# Side-chain requirements for a minibinder against L-threonylcarbamoyladenylate synthase

An arginine, projecting from a strand beside a patch of aliphatic side chains, distinguishes this site on L-threonylcarbamoyladenylate synthase from a Magnetococcales bacterium. All structures and outcomes described here are computed predictions, untested by experiment.

Target sequence: MMQPSHLPDDLPSPAELARACEALDAGRIIAYPTETVFGLGADPFHPLAMEQILALKGRDAAKGFILLIQNRTDLETVALPPPPQALSLMQHFWPGPLTLVLPAQPGLPNVVTGGRSTVAVRHSSSRHVAALLHRWGKPLISTSANLSGHPPLTEDVTVRQCFGVHVDFTLSGCCPPGIPPTTIVAFDDAKPRIVRQGGVTVAMLRSVLPRITP

Starting 73-residue binder: MEYEIIEGVNRERLNIKEFEEVVQIFYMVDEEMGFFLEEVLEEVKKMVPEDAVVQLDVWEEGGELKWRARKIR

Co-folded model of the target and the binder:
Amino acid sequence: MMQPSHLPDDLPSPAELARACEALDAGRIIAYPTETVFGLGADPFHPLAMEQILALKGRDAAKGFILLIQNRTDLETVALPPPPQALSLMQHFWPGPLTLVLPAQPGLPNVVTGGRSTVAVRHSSSRHVAALLHRWGKPLISTSANLSGHPPLTEDVTVRQCFGVHVDFTLSGCCPPGIPPTTIVAFDDAKPRIVRQGGVTVAMLRSVLPRITP
Amino acid sequence: MEYEIIEGVNRERLNIKEFEEVVQIFYMVDEEMGFFLEEVLEEVKKMVPEDAVVQLDVWEEGGELKWRARKIR
């Protein structure tokens, strides 16, 4: 490999990104490392992808899936205009370990929303996710890379062994150990509610939203 | 009162409908926690009336998730 040494060694190659995007465009499932565990990704608007991710996880459609996004344009395709307090949280904590549950755009597939009127979204700080979404250019269904009820996987080799042909392409990499889960803030109407404290602490949330309560 | 919730300990007053909503949020975001909380919810539903409000605490000991629910109304 004659690549310049200044390229990050842990980023996926252009060839891997191209393969992953081709799989997503075809309604297939991919796997990729994140800040915590490997994720399984799917196109939220491709009917084949929705059938495959449900079957792979052994889940019914009432559970829903988080969407990973990279920017405000992606957000606007999946969520109603966020309330001012959600925008403040985005400005301060995204990209990062904050998940927001927001009112969903009408017409989002039931596989994503679980048949509810909200959508879970995150702008991930994972360099693999960032590179993938930059190239692919759309919101991405994401879920942990595991069979339901089993611990999620953190290494590309193990993911390939576990899922075989059911995951069309697995990006190379490993997840770092010991990263706390995301903080979850849900917006009922315009009012925030802390569902889980994770990597963004209550103290950090209060530095932006002084009246937020757990 | 201290508000540091570390390792997922949550002191929430939830009716059963609110608890179901929390379970669904976790399935979207953290499936393993969603599965755990759904099992907790099913146990709680056996013990309290439909209109009950419970205080739910969840914490980790020795790598295992633990829970306690108390009916408060």
């Amino acid at each position: 490999m004659m690549q310049p040494s200044h390229l990050p060694d842990d980023l996926p190659s252009p060839a891997e990104l191209a393969r992953a995007c081709e799989a997503l465009d075809a309604g297939r499932i991919i796997a990729y490392p994140t800040e915590t565990v490997f994720g399984l990704g799917a196109d939220p608007f491709h009917p084949l992808a929705m059938e495959q991710i449900l079957a792979l996880k052994g889940r019914d459609a009432a559970k829903g899936f988080i969407l990973l996004i990279q920017n405000r344009t992606d957000l606007e395709t999946v969520a109603l205009p966020p309330p001012p307090q959600a925008l403040s949280l985005m400005q301060h904590f995204w990209p990062g370990p904050l998940t927001l549950v927001l009112p969903a755009q009408p017409g989002l597939p039931n596989v994503v929303t679980g048949g509810r009127s909200t959508v879970a979204v995150r702008h991930s700080s994972s360099r693999h996710v960032a590179a993938l979404l930059h190239r692919w250019g759309k919101p991405l269904i994401s879920t942990s890379a595991n069979l339901s009820g089993h611990p999620p996987l953190t290494e590309d080799v193990t993911v390939r062994q576990c899922f075989g042909v059911h995951v069309d392409f697995t990006l190379s990499g490993c997840c770092p150990p010991g990263i706390p889960p995301t903080t979850i803030v849900a917006f009922d109407d315009a009012k925030p509610r802390i569902v889980r404290q994770g990597g963004v602490t209550v103290a950090m949330l209060r530095s932006v939203l002084p009246r937020i309560t757990p | 009162m201290e508000y540091e919730i570390i390792e997922g300990v949550n002191r929430e007053r939830l009716n059963i409908k609110e608890f179901e909503e929390v379970v669904q949020i976790f399935y979207m975001v953290d499936e393993e926690m969603g599965f755990f909380l759904e099992e907790v919810l099913e146990e709680v539903k056996k013990m309290v009336p439909e209109d009950a409000v419970v205080q739910l605490d969840v914490w980790e000991e020795g790598g295992e998730l633990k829970w306690r629910a108390r009916k408060i109304r």

That arginine, target Arg196, initially pairs with binder Asp30. The binder's first helix lays Ile25, Phe26, Met28 and Val29 against largely nonpolar surface, while its second presents glutamates to target Lys57, Arg59 and Lys63. Each design changes the binder's parent sequence, the best obtained so far, and is compared with it.

## 1. Positions 20 and 30

Changing glutamate 20 to methionine and aspartate 30 to asparagine is predicted to be severely deleterious. No reliable pose emerges. Binder Glu20 only grazes target Arg116, whereas Asp30, in a loop, forms a salt bridge with target Arg196. Neutralising that carboxylate is the likelier cause, although the changes are not separated.

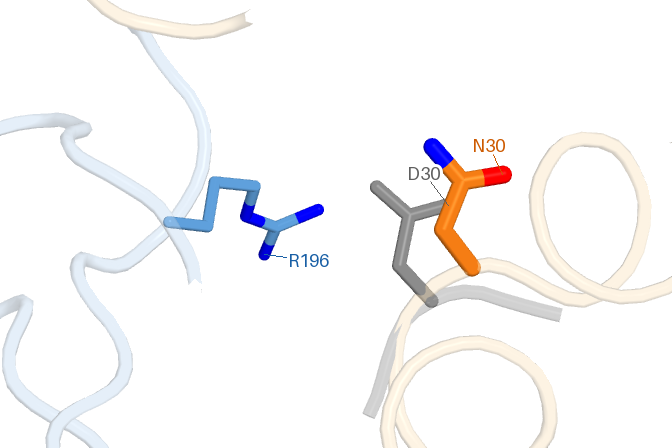
Aspartate 30 to asparagine beside target Arg196, with the old side chain gray, the new one orange and target residues blue. These views use one predicted model apiece and draw its polar contacts as dashes; the text goes by what most predictions agree on, which may be fewer bonds.

## 2. Positions 10, 24 and 35

With asparagine 10 to histidine, glutamine 24 to glutamate and phenylalanine 35 to glutamate, predicted affinity increases. Binder Glu24 keeps the packing against target Arg116 and adds a salt bridge. Glu35 hydrogen-bonds to target Ser148, where phenylalanine had no stable partner, while His10 contributes little contact. Either new polar interaction could help, and this design becomes the parent sequence.

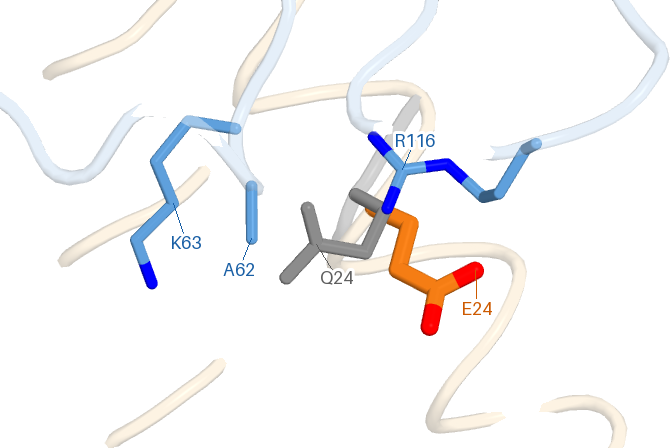
Glutamine 24 to glutamate, with target Ala62, Lys63 and Arg116.

## 3. Positions 10, 27 and 35

Histidine 10 to phenylalanine, tyrosine 27 to tryptophan and glutamate 35 to glutamine give a poorer predicted binder. Trp27 reproduces the tyrosine's backbone hydrogen bond to target Arg59 and packing on Lys63, and binder position 10 remains peripheral. Gln35 loses the bond to target Ser148, possibly because an amide is a weaker acceptor than a carboxylate.

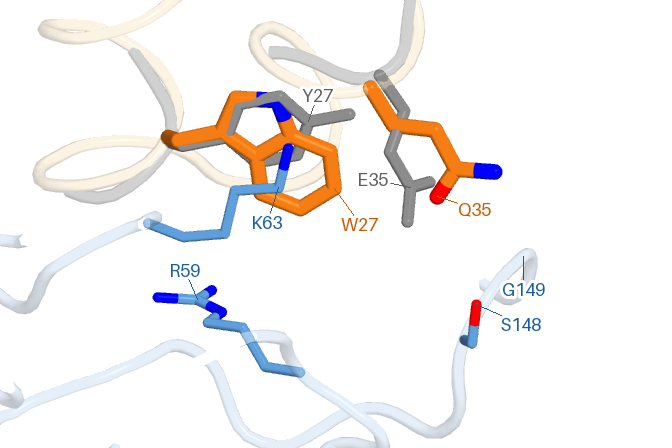
Tyrosine 27 to tryptophan and glutamate 35 to glutamine, with target Arg59, Lys63, Ser148 and Gly149.

## 4. Positions 4 and 24

The design carrying glutamate 4 to proline and glutamate 24 to glutamine is predicted to bind worse. Gln24 hydrogen-bonds to target Arg116 and the backbone of Lys63 and Thr113, but gives up the salt bridge. The lost charge may outweigh these bonds, or proline, lacking an amide hydrogen, may disturb the binder's first strand.

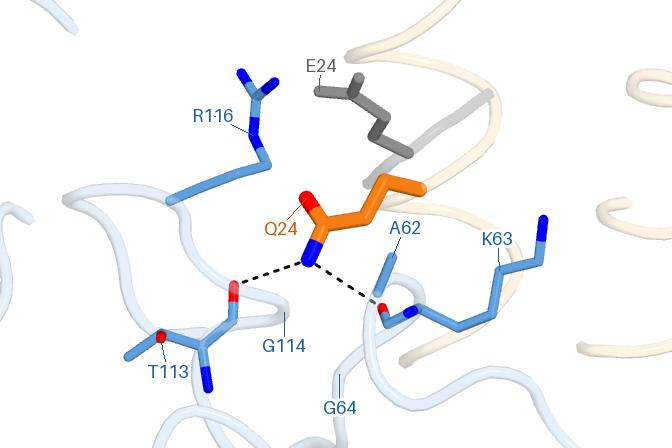
Glutamate 24 to glutamine, with target Lys63, Thr113, Arg116 and neighbours.

## 5. Positions 7 and 21

Glutamate 7 to glycine with glutamate 21 to arginine is predicted to be beneficial. Binder loop residue 7 trades packing on target Pro180 for a backbone hydrogen bond with Gln197, previously made by binder Gly8. On the first helix, Arg21 reaches target Thr118 and forms a salt bridge with Asp188, where glutamate had no lasting contact. These gains apparently offset the nearby positive charge of target Arg116. Both changes are carried forward.

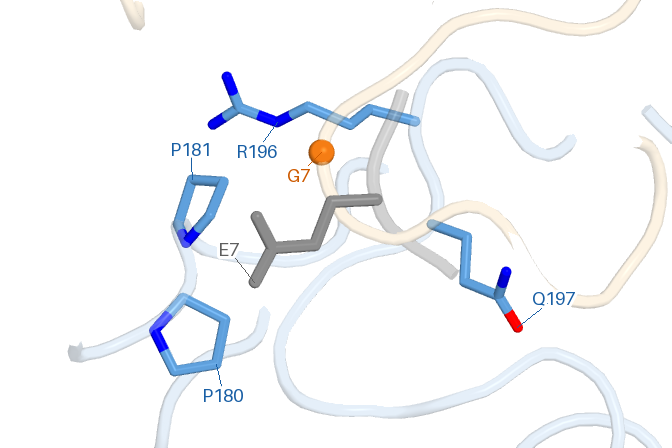
Glutamate 7 to glycine, with target Pro180, Pro181, Arg196 and Gln197.

## 6. Positions 5, 27 and 35

Predicted affinity decreases with isoleucine 5 to alanine, tyrosine 27 to glutamate and glutamate 35 to asparagine. Ala5 loses a backbone hydrogen bond to target Gln197, and Asn35 bonds to target Lys63 instead of Ser148. Glu27 retains the tyrosine's contacts, though with less surface for packing. Any of the three could contribute.

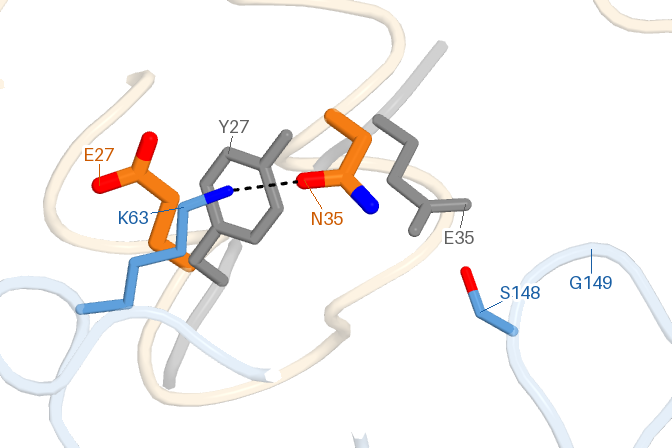
Tyrosine 27 to glutamate and glutamate 35 to asparagine, with target Lys63, Ser148 and Gly149.

## 7. Positions 9 and 25

Valine 9 to proline and isoleucine 25 to threonine are together predicted to be highly damaging. The model cannot place this binder with confidence. Ile25 packs against target Val195, which a smaller, polar threonine would cover less well. Val9 scarcely meets the target, but proline could disrupt the binder's second strand.

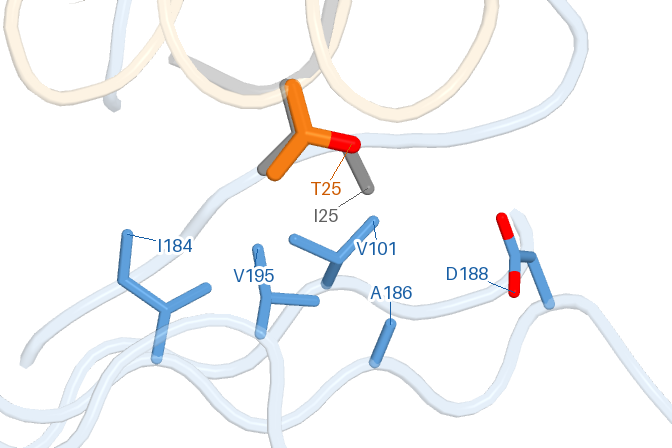
Isoleucine 25 to threonine, with target Val101, Ile184, Ala186, Asp188 and Val195.

## 8. Positions 21 and 28

When arginine 21 to methionine accompanies methionine 28 to histidine, predicted affinity decreases sharply. The binding mode becomes uncertain. Met21 cannot form the salt bridge to target Asp188. In the parent sequence, Met28 lies against target Gly64 and Ala120 and shares a backbone hydrogen bond with Ile66, an arrangement that a rigid, polar ring may not fit.

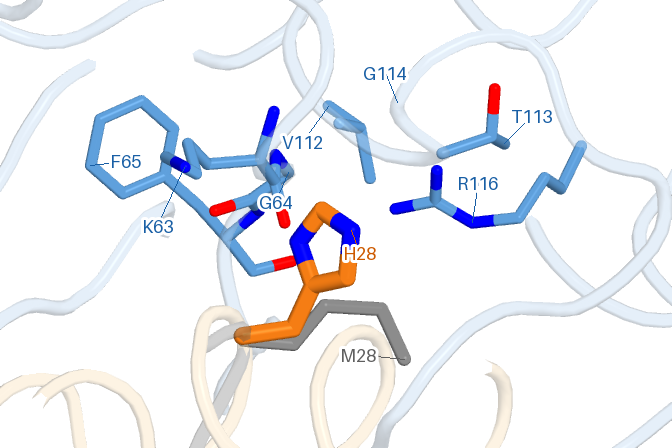
Methionine 28 to histidine, laid onto the parent pose, with target Gly64, Phe65, Val112 and neighbours.

## 9. Positions 2, 22 and 35

Combining glutamate 2 to asparagine, valine 22 to leucine and glutamate 35 to valine yields a poorer predicted binder. Binder positions 2 and 22 have marginal contact at most, before and after. Val35 cannot hydrogen-bond to target Ser148, and binder Glu31 stops packing on target Arg59, suggesting a looser hold by the second helix.

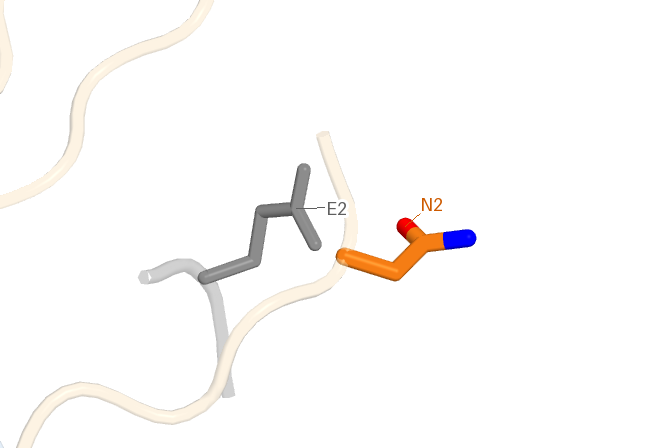
Glutamate 2 to asparagine, with the parent laid onto the new pose and no target residue near enough to draw.

## 10. Positions 21, 26 and 27

Arginine 21 to glutamate, phenylalanine 26 to valine and tyrosine 27 to arginine make a design that is predicted to bind far worse. Glu21 abandons target Thr118 and Asp188. Val26 hardly reaches target Ile184, Val195 and Arg196, which the phenyl ring covered, and Arg27 brings positive charge beside target Lys63. Binder Met28 also loses its backbone bond to target Ile66, so several defects probably combine.

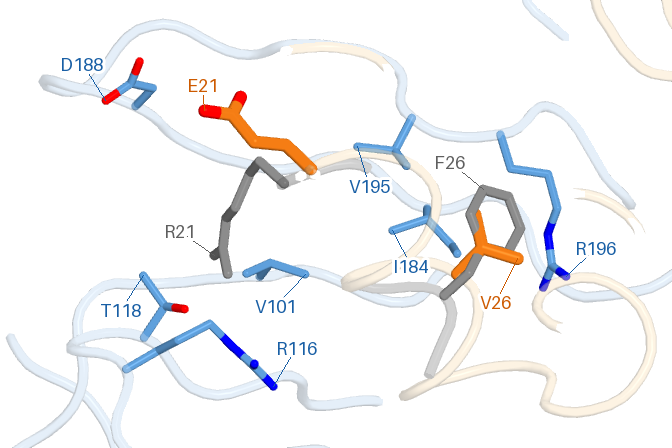
Arginine 21 to glutamate and phenylalanine 26 to valine, with target Thr118, Ile184, Asp188, Val195, Arg196 and neighbours.

## 11. Positions 5 and 12

Changing isoleucine 5 to tyrosine and glutamate 12 to tyrosine is predicted to be advantageous. Tyr5 packs on target Gln197 in place of a backbone hydrogen bond, and Tyr12 bonds to the backbone of target Val195, where glutamate was unengaged. Binder Tyr3 leaves target Val202 and settles along Ile194, Val195 and Arg196. The binder's strands thus appear better seated, and this design becomes the parent sequence.

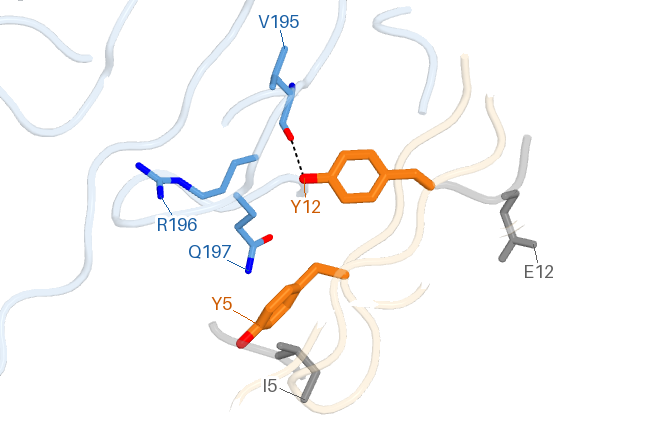
Isoleucine 5 to tyrosine and glutamate 12 to tyrosine, with the parent laid onto the new pose, beside target Val195, Arg196 and Gln197.

## 12. Positions 2 and 38

Glutamate 2 to aspartate with glutamate 38 to aspartate is predicted to be neutral. The shorter side chains lose most contact with target Pro214 and the salt bridge to target Lys63, respectively. Both interactions therefore seem dispensable, as exposed contacts often are. The parent sequence is retained.

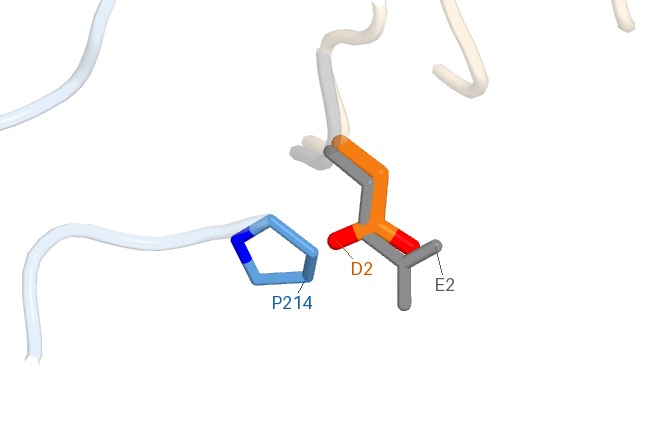
Glutamate 2 to aspartate beside target Pro214.

## 13. Positions 3, 12 and 31

With tyrosine 3 to leucine, tyrosine 12 to phenylalanine and glutamate 31 to glutamine, predicted affinity decreases. Leu3 keeps most of the packing and bonds to target Pro214, but both lost hydroxyls coincide with lost hydrogen bonds to the target backbone, at Gln197 and Val195. Gln31 replaces salt bridges to target Lys57 and Arg59 with a hydrogen bond to Arg59. Polar interactions plausibly matter here, though none is tested alone.

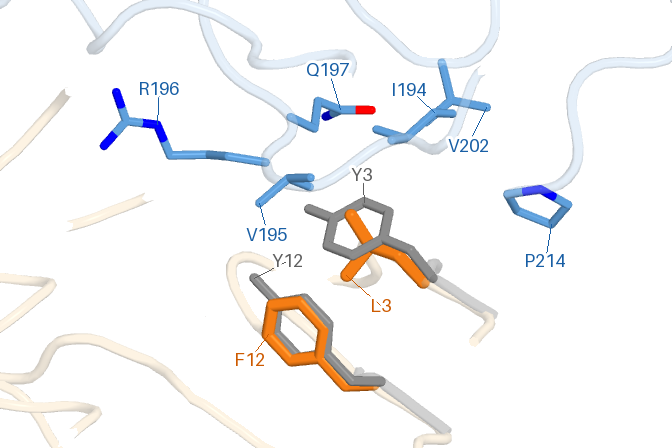
Tyrosine 3 to leucine and tyrosine 12 to phenylalanine, with target Ile194 through Gln197, Val202 and Pro214.

## 14. Positions 22 and 30

The pairing of valine 22 to proline and aspartate 30 to phenylalanine is predicted to be strongly deleterious. No dependable complex results. As in design 1, the binder loses the carboxylate facing target Arg196, but proline could independently distort its first helix.

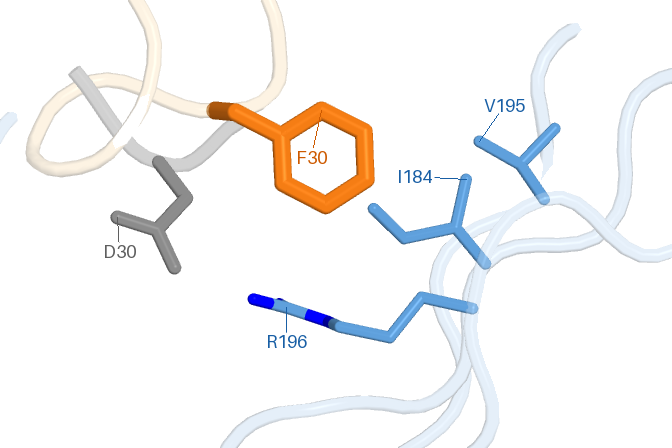
Aspartate 30 to phenylalanine, laid onto the parent pose, with target Ile184, Val195 and Arg196.

## 15. Positions 5, 25 and 38

Tyrosine 5 to aspartate, isoleucine 25 to histidine and glutamate 38 to serine produce a much poorer predicted binder. Its placement is unresolved. Since design 12 tolerates losing the Glu38 salt bridge, suspicion falls on removing the ring from target Gln197 and putting polar histidine against target Val195.

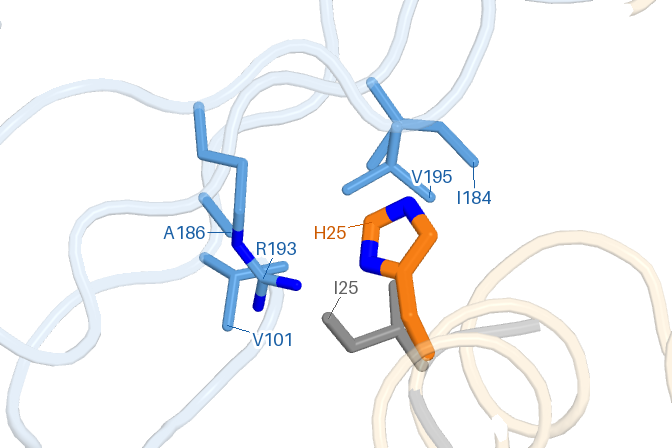
Isoleucine 25 to histidine, laid onto the parent pose, with target Val101, Ile184, Ala186, Arg193 and Val195.

## 16. Positions 3 and 24

Tyrosine 3 to threonine with glutamate 24 to aspartate is predicted to be damaging. Asp24 preserves the packing and salt bridge with target Arg116. Thr3 hydrogen-bonds to the backbone of target Ile194 and Pro214 but forfeits the ring's broad packing, the more probable cost. Binder Asp30 also stops packing on target Arg196.

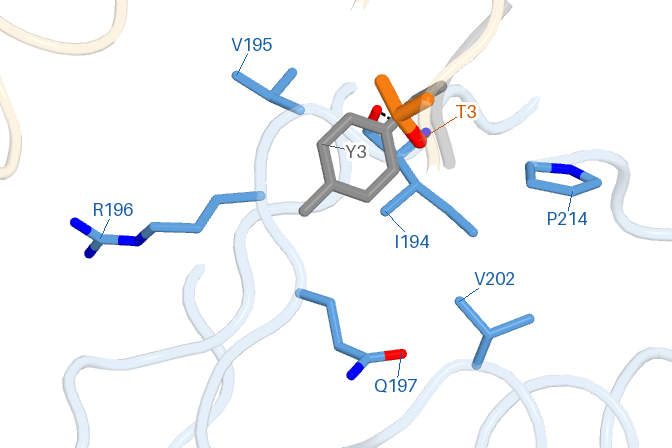
Tyrosine 3 to threonine, with target Ile194 through Gln197, Val202 and Pro214.

## What the target asks of a binder

Design 11 is the best overall. It has a confidently modelled interface and is predicted to bind far better than the starting sequence.

Final sequence: MEYEYIGGVHRYRLNIKEFERVVEIFYMVDEEMGEFLEEVLEEVKKMVPEDAVVQLDVWEEGGELKWRARKIR

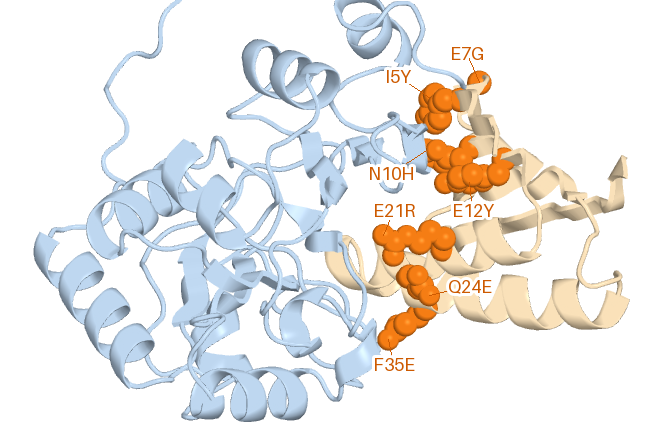
The final complex, with the target pale blue, the binder pale orange and side chains differing from the start as orange spheres.

Because the changes come in groups, individual preferences remain inferences. The predictions favor a hydrophobic centre of binder Ile25, Phe26, Met28 and Val29, covering target Val195, Ile184, Ala120 and Thr99. Around it they favor complementary charges: binder Asp30 against target Arg196, Glu24 against Arg116, Glu31 against Lys57 and Arg59, and Arg21 against Asp188. Binder tyrosines at 3, 5 and 12 suit target Ile194 through Gln197, supplying packing and hydrogen bonds, and Tyr27 suits target Lys63. Glycine at binder position 7 and glutamate at 35 also accompany predicted gains, while positions 2 and 38 tolerate shortening.

The predictions argue against polar or smaller residues in the hydrophobic centre, removal of the Asp30 charge, positive charge beside target Lys63, and proline within the binder's strands or first helix.